# Varying a minibinder against phosphoribosylglycinamide formyltransferase

An aspartate on a helix, next to a proline-bearing loop, marks this site on phosphoribosylglycinamide formyltransferase from Bacteria candidate phyla. It places a negative charge beside a largely nonpolar patch. All structures and binding outcomes here are computed predictions, and none is measured.

Target sequence: MNFIVLSSSRGTTFQAVIDAMKKGELKAKCLGLISDRTDRGCVEKAKIAKIPVRIVEKNSGEDREDYDKRLHTAALELGAVPPITNHESRITTYIACIGWMFLLSPWFVRTWKRRMINVHPSLLPKYPGAHAIDDALAAGERETGMTIHYIDEGLDSGEIIVQKNCSIEKDDTLDSLKERLQALEKEWYPKVLQQLENNR

Starting binder, 88 residues: NFNLPIDTSSLDDETLKDLEKAYKKFDKLSNLGKYSDEDFYQLKKAYSDFREVLRYYRDKGKVSPDLARQFYKAVGKMYGDAYKDKKQ

Folding the sequences together gives this model.
Amino acid sequence: MNFIVLSSSRGTTFQAVIDAMKKGELKAKCLGLISDRTDRGCVEKAKIAKIPVRIVEKNSGEDREDYDKRLHTAALELGAVPPITNHESRITTYIACIGWMFLLSPWFVRTWKRRMINVHPSLLPKYPGAHAIDDALAAGERETGMTIHYIDEGLDSGEIIVQKNCSIEKDDTLDSLKERLQALEKEWYPKVLQQLENNR
Amino acid sequence: NFNLPIDTSSLDDETLKDLEKAYKKFDKLSNLGKYSDEDFYQLKKAYSDFREVLRYYRDKGKVSPDLARQFYKAVGKMYGDAYKDKKQ
């Protein structure tokens, strides 16, 4: 199978995906990275790894669906094949969201139905949406985790692929907990992509 | 008024008013019992909006850490129950 990475982040989890491909642990093909700005750390990581990059900058006040149509065009230019076209391609393309900060439109989610995956830093259904790590810490939770799941039209409510927990230590700060969760993401995101490759 | 077993007497008027406004929308949506995809999306947004207001006032020292924890636990349970309703 093929995949496109969609990211507006520093790309530490994306680097783990790159490393897994280099080691032969991930045999899926990355068609490219789509990011919202040239100055994102993930863009630098893609360039170093010689992964194609498309920058789709969101214009001020731009309608969500219009922006997402530009994301879709960028994916097609990278060679992605959406499932809704009903053509006879034997190659499945996934949209792998890694630290994507924008709400995806219902149109984009339907267009890529069952081909979009995300990683979220909570034990979903707990703490959907932004600030999940801070909220779990503030709620006095003794454990949290990360969830890798399909994206559906509901915020962080798609079918769960894998869920891994970690402890919240009494002396944890927001930063120390973020680092622990990032370690889980770096371990499991490449493994999930390989699982999808195995199940093609 | 939240209709929760939470003592809010320590909250100033501004903090209480903003939290009640955000809670009212969430409470209404959390009690639908049956959810379309759009209803559940709106519930999740209302849940996130309440947590944002709570975080804002917590960070300003207007809501104590213990009171914030009580709110997080209460609304988390309400959301979890609605999630179970959606999955059925």
């Amino acid at each position: 199978m093929n995949f496109i990475v969609l990211s507006s982040s520093r790309g530490t989890t994306f680097q783990a995906v790159i490393d897994a491909m280099k080691k032969g642990e991930l045999k899926a093909k990355c068609l490219g990275l789509i990011s919202d700005r040239t100055d994102r750390g993930c863009v630098e990581k893609a360039k170093i790894a010689k992964i194609p990059v498309r920058i789709v900058e969101k214009n001020s006040g731009e309608d969500r669906e219009d922006y997402d149509k530009r994301l879709h065009t960028a994916a097609l230019e990278l060679g992605a094949v959406p499932p809704i076209t009903n053509h006879e391609s034997r190659i499945t393309t996934y949209i792998a969201c890694i630290g994507w900060m924008f709400l995806l439109s219902p149109w984009f989610v339907r267009t890529w139905k069952r081909r979009m995956i995300n990683v979220h830093p909570s034990l979903l259904p707990k703490y959907p949406g932004a600030h999940a790590i801070d909220d779990a810490l503030a709620a006095g939770e003794r454990e949290t985790g990360m969830t890798i799941h399909y994206i559906d039209e509901g915020l962080d409510s798609g079918e769960i692929i894998v869920q891994k927990n970690c402890s919240i230590e009494k002396d944890d700060t927001l930063d120390s907990l973020k680092e622990r969760l990032q370690a889980l993401e770096k371990e499991w995101y490449p493994k999930v992509l390989q699982q999808l490759e195995n199940n093609r | 008024n939240f209709n929760l077993p939470i003592d809010t007497s320590s909250l100033d008027d501004e903090t209480l008013k903003d939290l009640e406004k955000a809670y009212k929308k969430f409470d209404k949506l959390s009690n639908l019992g049956k959810y379309s995809d759009e209803d559940f999306y709106q519930l999740k947004k209302a849940y996130s909006d309440f947590r944002e207001v709570l975080r804002y006032y917590r960070d300003k020292g207007k809501v104590s850490p213990d009171l914030a924890r009580q709110f997080y636990k209460a609304v988390g349970k309400m959301y979890g129950d609605a999630y179970k309703d959606k999955k059925q």

That aspartate is the target's Asp135. In the starting model it forms salt bridges with Arg51 and Arg55 on binder helix 2 and a hydrogen bond with Tyr72 on binder helix 3. Nearby, the binder's Lys44, Tyr47 and Tyr79 gather around target Pro128. Each round alters the current lead, the best design so far, beginning with this one.

## Round 1

Note on phenylalanine in place of Arg51 and lysine in place of Asp85: predicted binding goes down sharply.

Arg51 lies against target Tyr127, hydrogen-bonds to the Pro128 backbone and pairs with Asp135, while binder Asp85, on helix 3, has no stable partner. The variant cannot be placed reliably. A rigid aromatic ring may fit poorly at 51, but the two changes are not separated. The start remains the current lead.

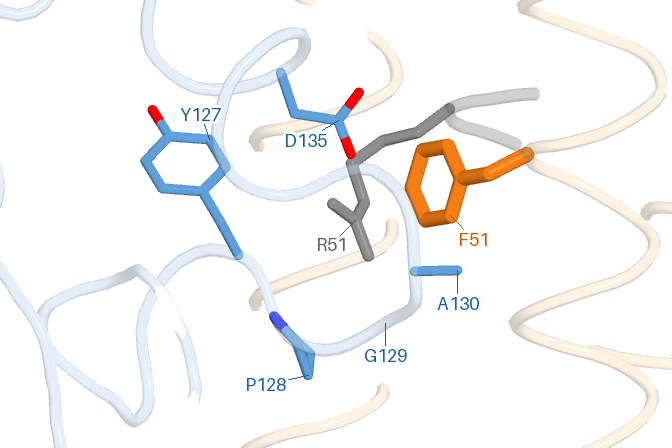
Phenylalanine in place of Arg51 near target Tyr127, Pro128 and Asp135, with the old side chain gray, the new one orange and target residues blue. Dashes in these pictures mark polar contacts in a single prediction; the text follows the consensus of the predictions, so the two can differ.

## Round 2

Serine in place of Arg55, with phenylalanine in place of Arg69, greatly weakens predicted binding to the target.

Arg55 rests on target His131 and pairs with Asp135, and binder Arg69 meets target Ala139 from helix 3. No dependable arrangement emerges for the variant. Serine lacks arginine's reach and charge, a plausible cause, though the phenylalanine may contribute. Neither change is kept.

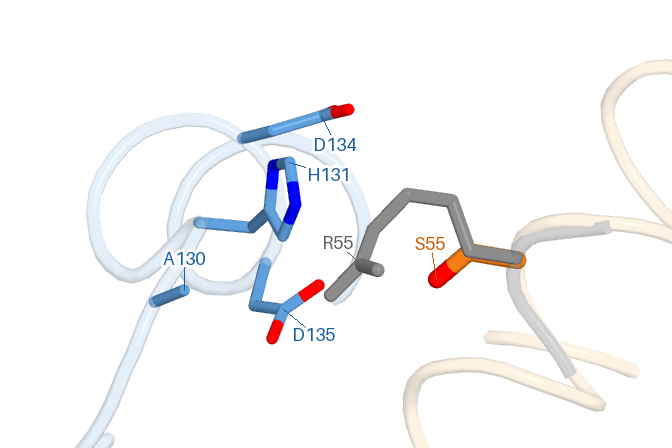
Serine in place of Arg55, overlaid on the current lead near target His131, Asp134 and Asp135.

## Round 3

For tyrosine in place of Ser30 and lysine in place of Asp59, the computed consequence for complex formation is a large gain.

Position 30, on helix 1, makes no lasting target contact either way. On helix 2, Lys59 forms a salt bridge with target Asp134 where Asp59 had no partner, and binder Arg58 gains one with target Asp135. Positive charge suits this acidic patch, but these contacts do not establish which change produces the gain, or how. Both enter the current lead.

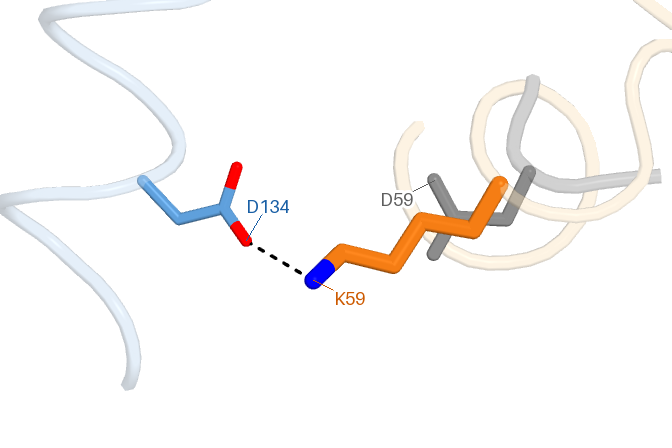
Lysine in place of Asp59, beside target Asp134.

## Round 4

Arginine in place of Ser48 and methionine in place of Gly80 leave the binder's modelled hold on the target tighter than the current lead's.

On helix 2, Ser48 only grazes target Pro128 and Gly129, whereas arginine lies against them. On helix 3, Met80 reaches target Pro125 and Lys126, which glycine does not. Covering more of this loop may explain the gain, through either change. Both carry forward.

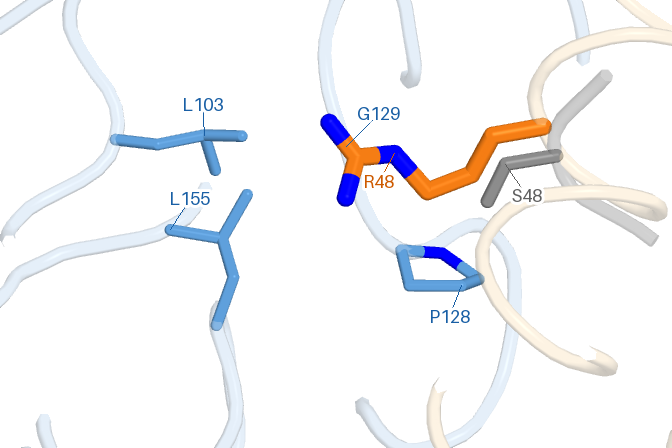
Arginine in place of Ser48, near target Pro128, Gly129 and Leu155.

## Round 5

The short version for threonine in place of Lys44 and valine in place of Arg48: likely better binding, by prediction.

Thr44, on helix 2, keeps lysine's contact with target Pro128 and adds Leu155. Val48 still covers target Pro128 and Gly129, and binder Tyr41 now settles against target Gly154 and Leu155. Compact, branched side chains may let the helix sit more snugly on this nonpolar surface. The pair joins the current lead.

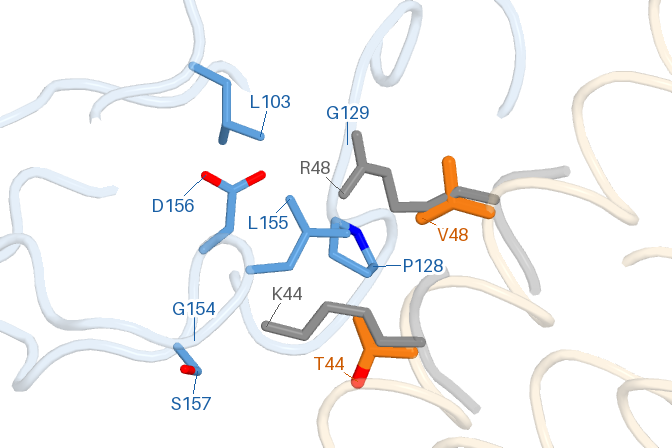
Valine in place of Arg48 and threonine in place of Lys44, near target Pro128, Gly129 and Leu155.

## Round 6

As for leucine in place of Thr8 and arginine in place of Met80, the binder is predicted to end up binding about as well as before.

Loop position 8 stays out of the interface. Arg80 retains methionine's contact with target Lys126 but gives up Pro125, which binder Tyr79 picks up. Binder Lys87 adds a hydrogen bond to the backbone of target Ser157, while Arg55 loses its packing against target Asp135. These exchanges may cancel out. The current lead stands.

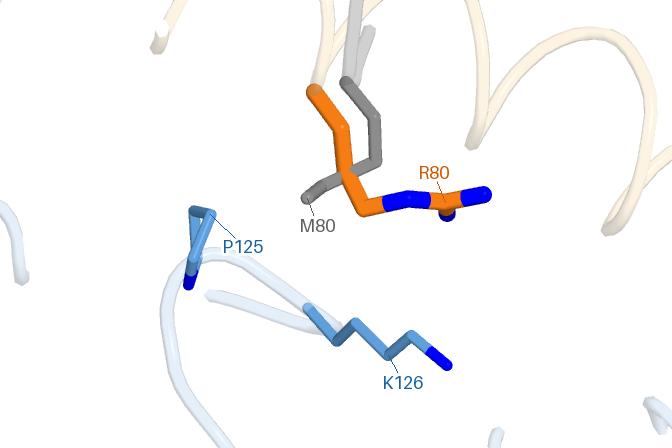
Arginine in place of Met80, beside target Pro125 and Lys126.

## Round 7

Note on methionine in place of Val48 and arginine in place of Lys59: predicted binding stays roughly put.

Met48 extends valine's coverage of target Pro128 and Gly129 to Leu155, and Arg59 preserves the salt bridge with target Asp134. Binder Arg55 again packs less closely on target Asp135. Each replacement resembles its predecessor chemically, which may explain the tie. Neither is adopted.

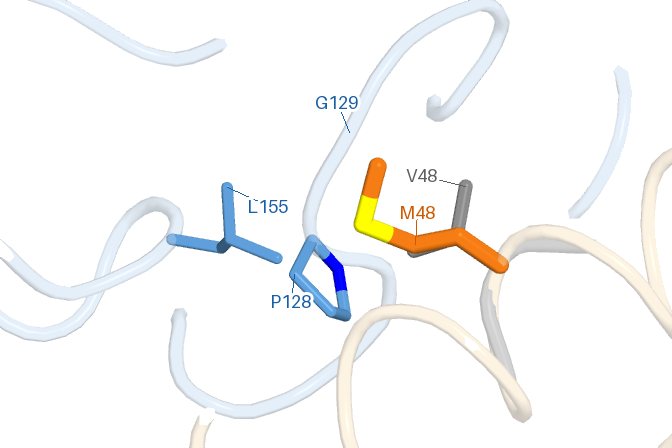
Methionine in place of Val48, near target Pro128, Gly129 and Leu155.

## Round 8

Glutamate in place of both Lys17 and Lys59 leaves computed binding to the target essentially unchanged.

Position 17, on helix 1, has no regular target partner. Glu59 trades the salt bridge for a like charge near target Asp134, and binder Arg55 loses its packing on target Asp135. The contacts do not explain the tolerance, which argues against crediting round 3 to the Lys59 bridge alone. The current lead keeps both lysines.

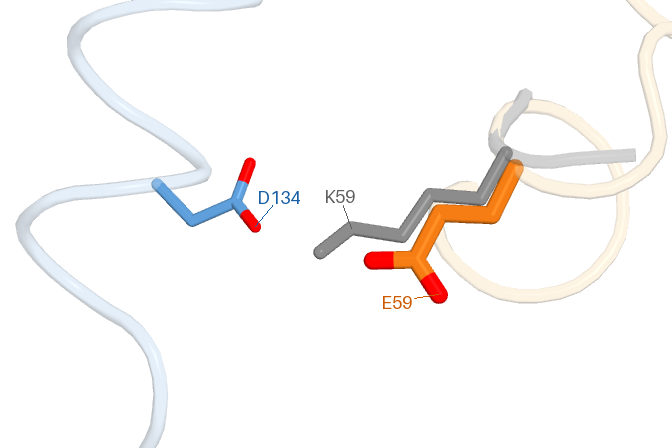
Glutamate in place of Lys59, beside target Asp134.

## Round 9

For leucine in place of Arg51 and arginine in place of Tyr72, the predicted effect on complex formation is a large loss.

Leu51 gives up arginine's polar bonds and only brushes target Pro128. Tyr72 hydrogen-bonds to target Asp135 and covers Ala138 and Ala139, whereas Arg72 pairs with the aspartate but leaves the alanines. The binder shifts: its Tyr41 leaves target Gly154 and Leu155, and its Thr44 leaves target Pro128. New contacts, from binder Asp37 to target Arg110 and binder Phe40 to target Glu153 and Gly154, apparently do not compensate. Both changes are dropped.

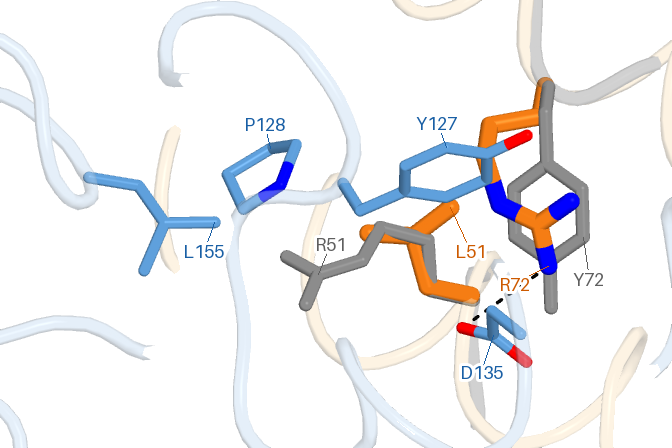
Arginine in place of Tyr72 and leucine in place of Arg51, with target Tyr127, Pro128 and Asp135.

## Round 10

Glutamate in place of Asp27 and aspartate in place of Ser36 leave the modelled hold on the target about as it was.

Neither position, on helix 1 and in a loop respectively, engages the target before or after. Binder Arg55 loses its packing against target Asp135, again without evident cost. The current lead is retained.

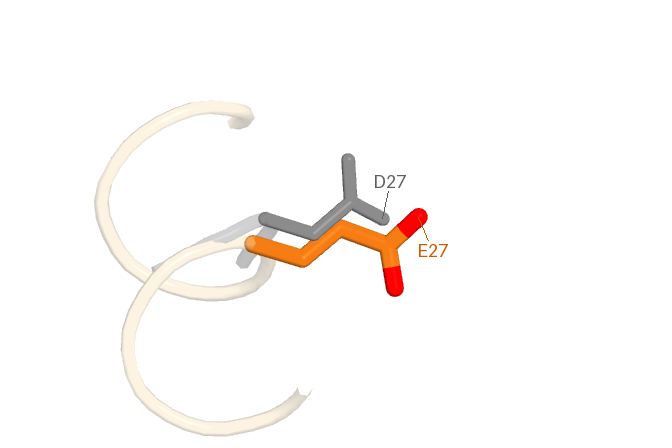
Glutamate in place of Asp27, with no target residue near enough to draw.

## Round 11

The short version for methionine in place of Lys45 and lysine in place of Tyr72: much worse binding is expected.

Position 45, on helix 2, merely trades a glancing contact with target Leu155 for one with Leu103. Lys72 hardly reaches target Asp135, losing tyrosine's hydrogen bond and packing, and the binder moves as in round 9. The shared loss of Tyr72 makes it the likelier cause. The variant is set aside.

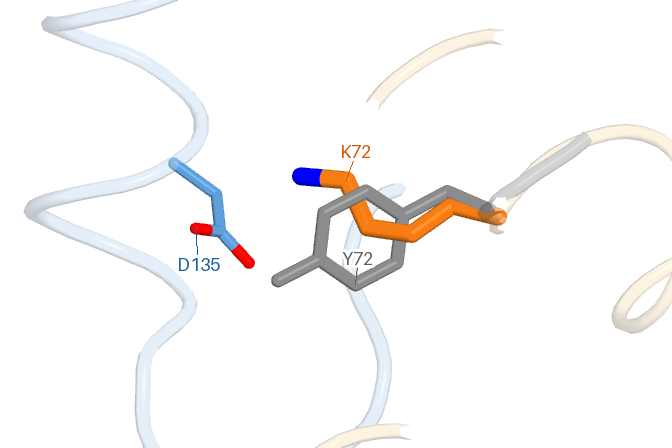
Lysine in place of Tyr72, with target Asp135.

## Round 12

As for valine in place of Arg55 and glutamine in place of Tyr83, the binder ends up binding far worse in the prediction.

Val55 still meets target His131 but loses Asp134 and the Asp135 salt bridge. On helix 3, Gln83 exchanges tyrosine's packing on target Pro125 for a hydrogen bond to Ser157, and the binder slides as in round 9. Together with round 2, this suggests Arg55 matters, though neither round isolates it. The current lead stays.

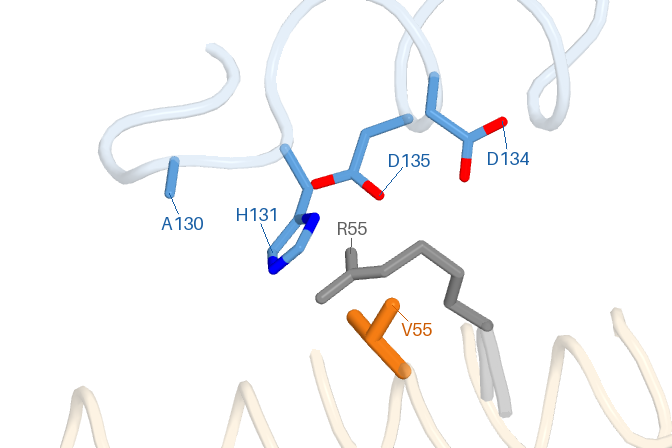
Valine in place of Arg55, near target His131, Asp134 and Asp135.

## Round 13

Note on arginine in place of Val48 and tryptophan in place of Arg58: computed binding goes down.

Arg48 only skims the target loop that valine covers. On helix 2, Trp58 keeps contact with target Ala138 but cannot replace the salt bridges to Asp134 and Asp135. Packing also rearranges elsewhere, with binder Met80 leaving target Lys126. Lost charge pairing, a looser fit at 48, or both could be responsible. Neither change is kept.

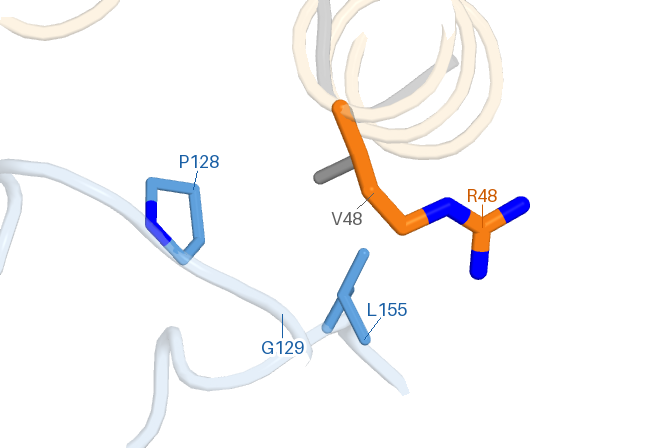
Arginine in place of Val48, near target Pro128, Gly129 and Leu155.

## Round 14

Arginine in place of both Tyr72 and Met80 severely weakens predicted binding to the target.

Arg72 loses target Asp135 and only grazes Tyr127 and Ala139, while Arg80 finds no stable partner. The binder shifts, again breaking contacts made by its Tyr41 and Thr44. Since Arg80 is tolerated in round 6, the loss most plausibly comes from position 72. The current lead is unchanged.

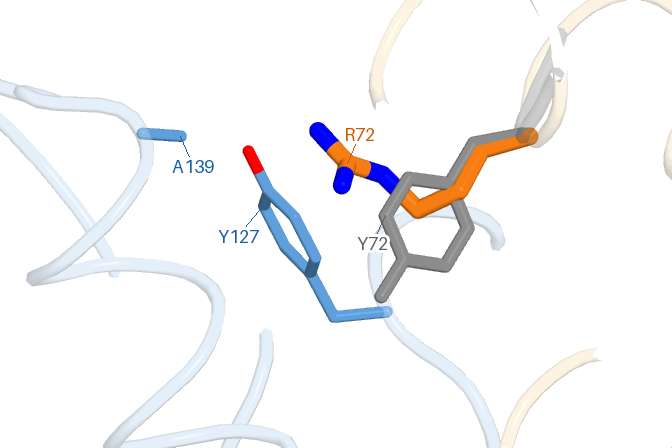
Arginine in place of Tyr72, with target Tyr127 and Ala139.

## Round 15

For leucine in place of Arg51 and glutamate in place of Met80, modelled complex formation shows no real difference.

Leu51 makes only faint contact with target Pro128 and Asp135, and binder Arg58 also loses its Asp135 bridge. Glu80 pairs with target Lys126, while binder Tyr79 and Lys87 gain contacts as in round 6. Either Arg51 is dispensable or these gains offset its loss, and Tyr72 becomes the stronger suspect in round 9. The current lead stands.

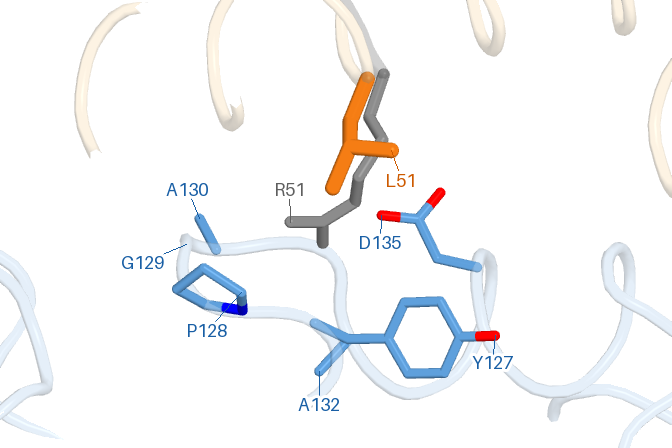
Leucine in place of Arg51, near target Tyr127, Pro128 and Asp135.

## Round 16

Phenylalanine in place of Met80 and histidine in place of Tyr83 leave the predicted hold on the target much as it was.

Both new rings rest on target Pro125, joined by binder Tyr79, although position 80 lets go of target Lys126. The proline seems to accept varied partners. Neither change carries forward.

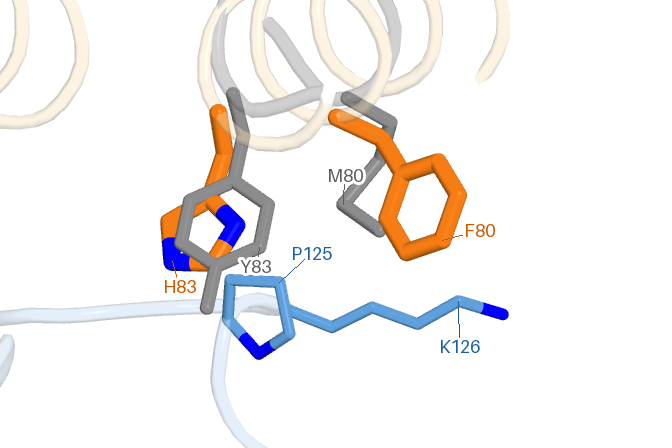
Phenylalanine in place of Met80 and histidine in place of Tyr83, near target Pro125 and Lys126.

## The resulting design

The best design overall comes from round 5, with predicted binding far better than the start's. It carries Tyr30, Thr44, Val48, Lys59 and Met80, and its interface is modelled with confidence.

Final sequence: NFNLPIDTSSLDDETLKDLEKAYKKFDKLYNLGKYSDEDFYQLTKAYVDFREVLRYYRKKGKVSPDLARQFYKAVGKMYMDAYKDKKQ

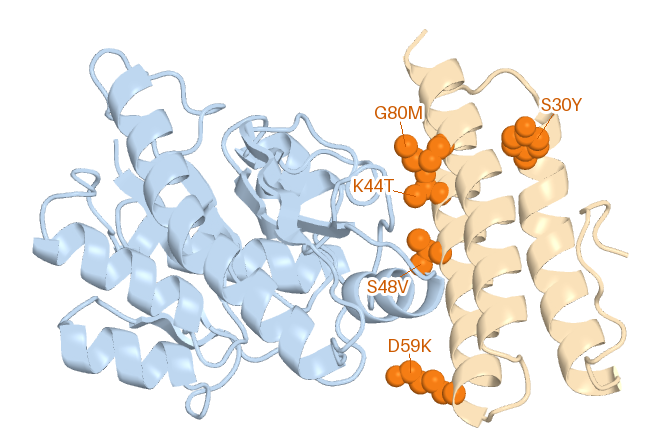
The whole final complex, with the target pale blue, the binder pale orange and side chains that differ from the start as orange spheres.

## What this target wants from a binder

Because all changes come in pairs, preferences at single positions are inferences. The predictions most clearly favor tyrosine at binder position 72, hydrogen-bonding to target Asp135 while covering Ala138 and Ala139. They also favor long, positive side chains facing target Asp134 and Asp135, notably Arg55 and, less certainly, Arg58.

Around target Pro128 and Leu155, they favor compact Thr44 and Val48 alongside the binder's tyrosines, with methionine also tolerated at 48. Position 80 accepts varied side chains that reach target Pro125 or Lys126, position 59 accepts either charge, and leucine can stand at 51, at least alongside Glu80.

The predictions argue against lysine or arginine at 72 and short, uncharged residues at 55. More tentatively, they argue against phenylalanine at 51 and against combining Arg48 with Trp58.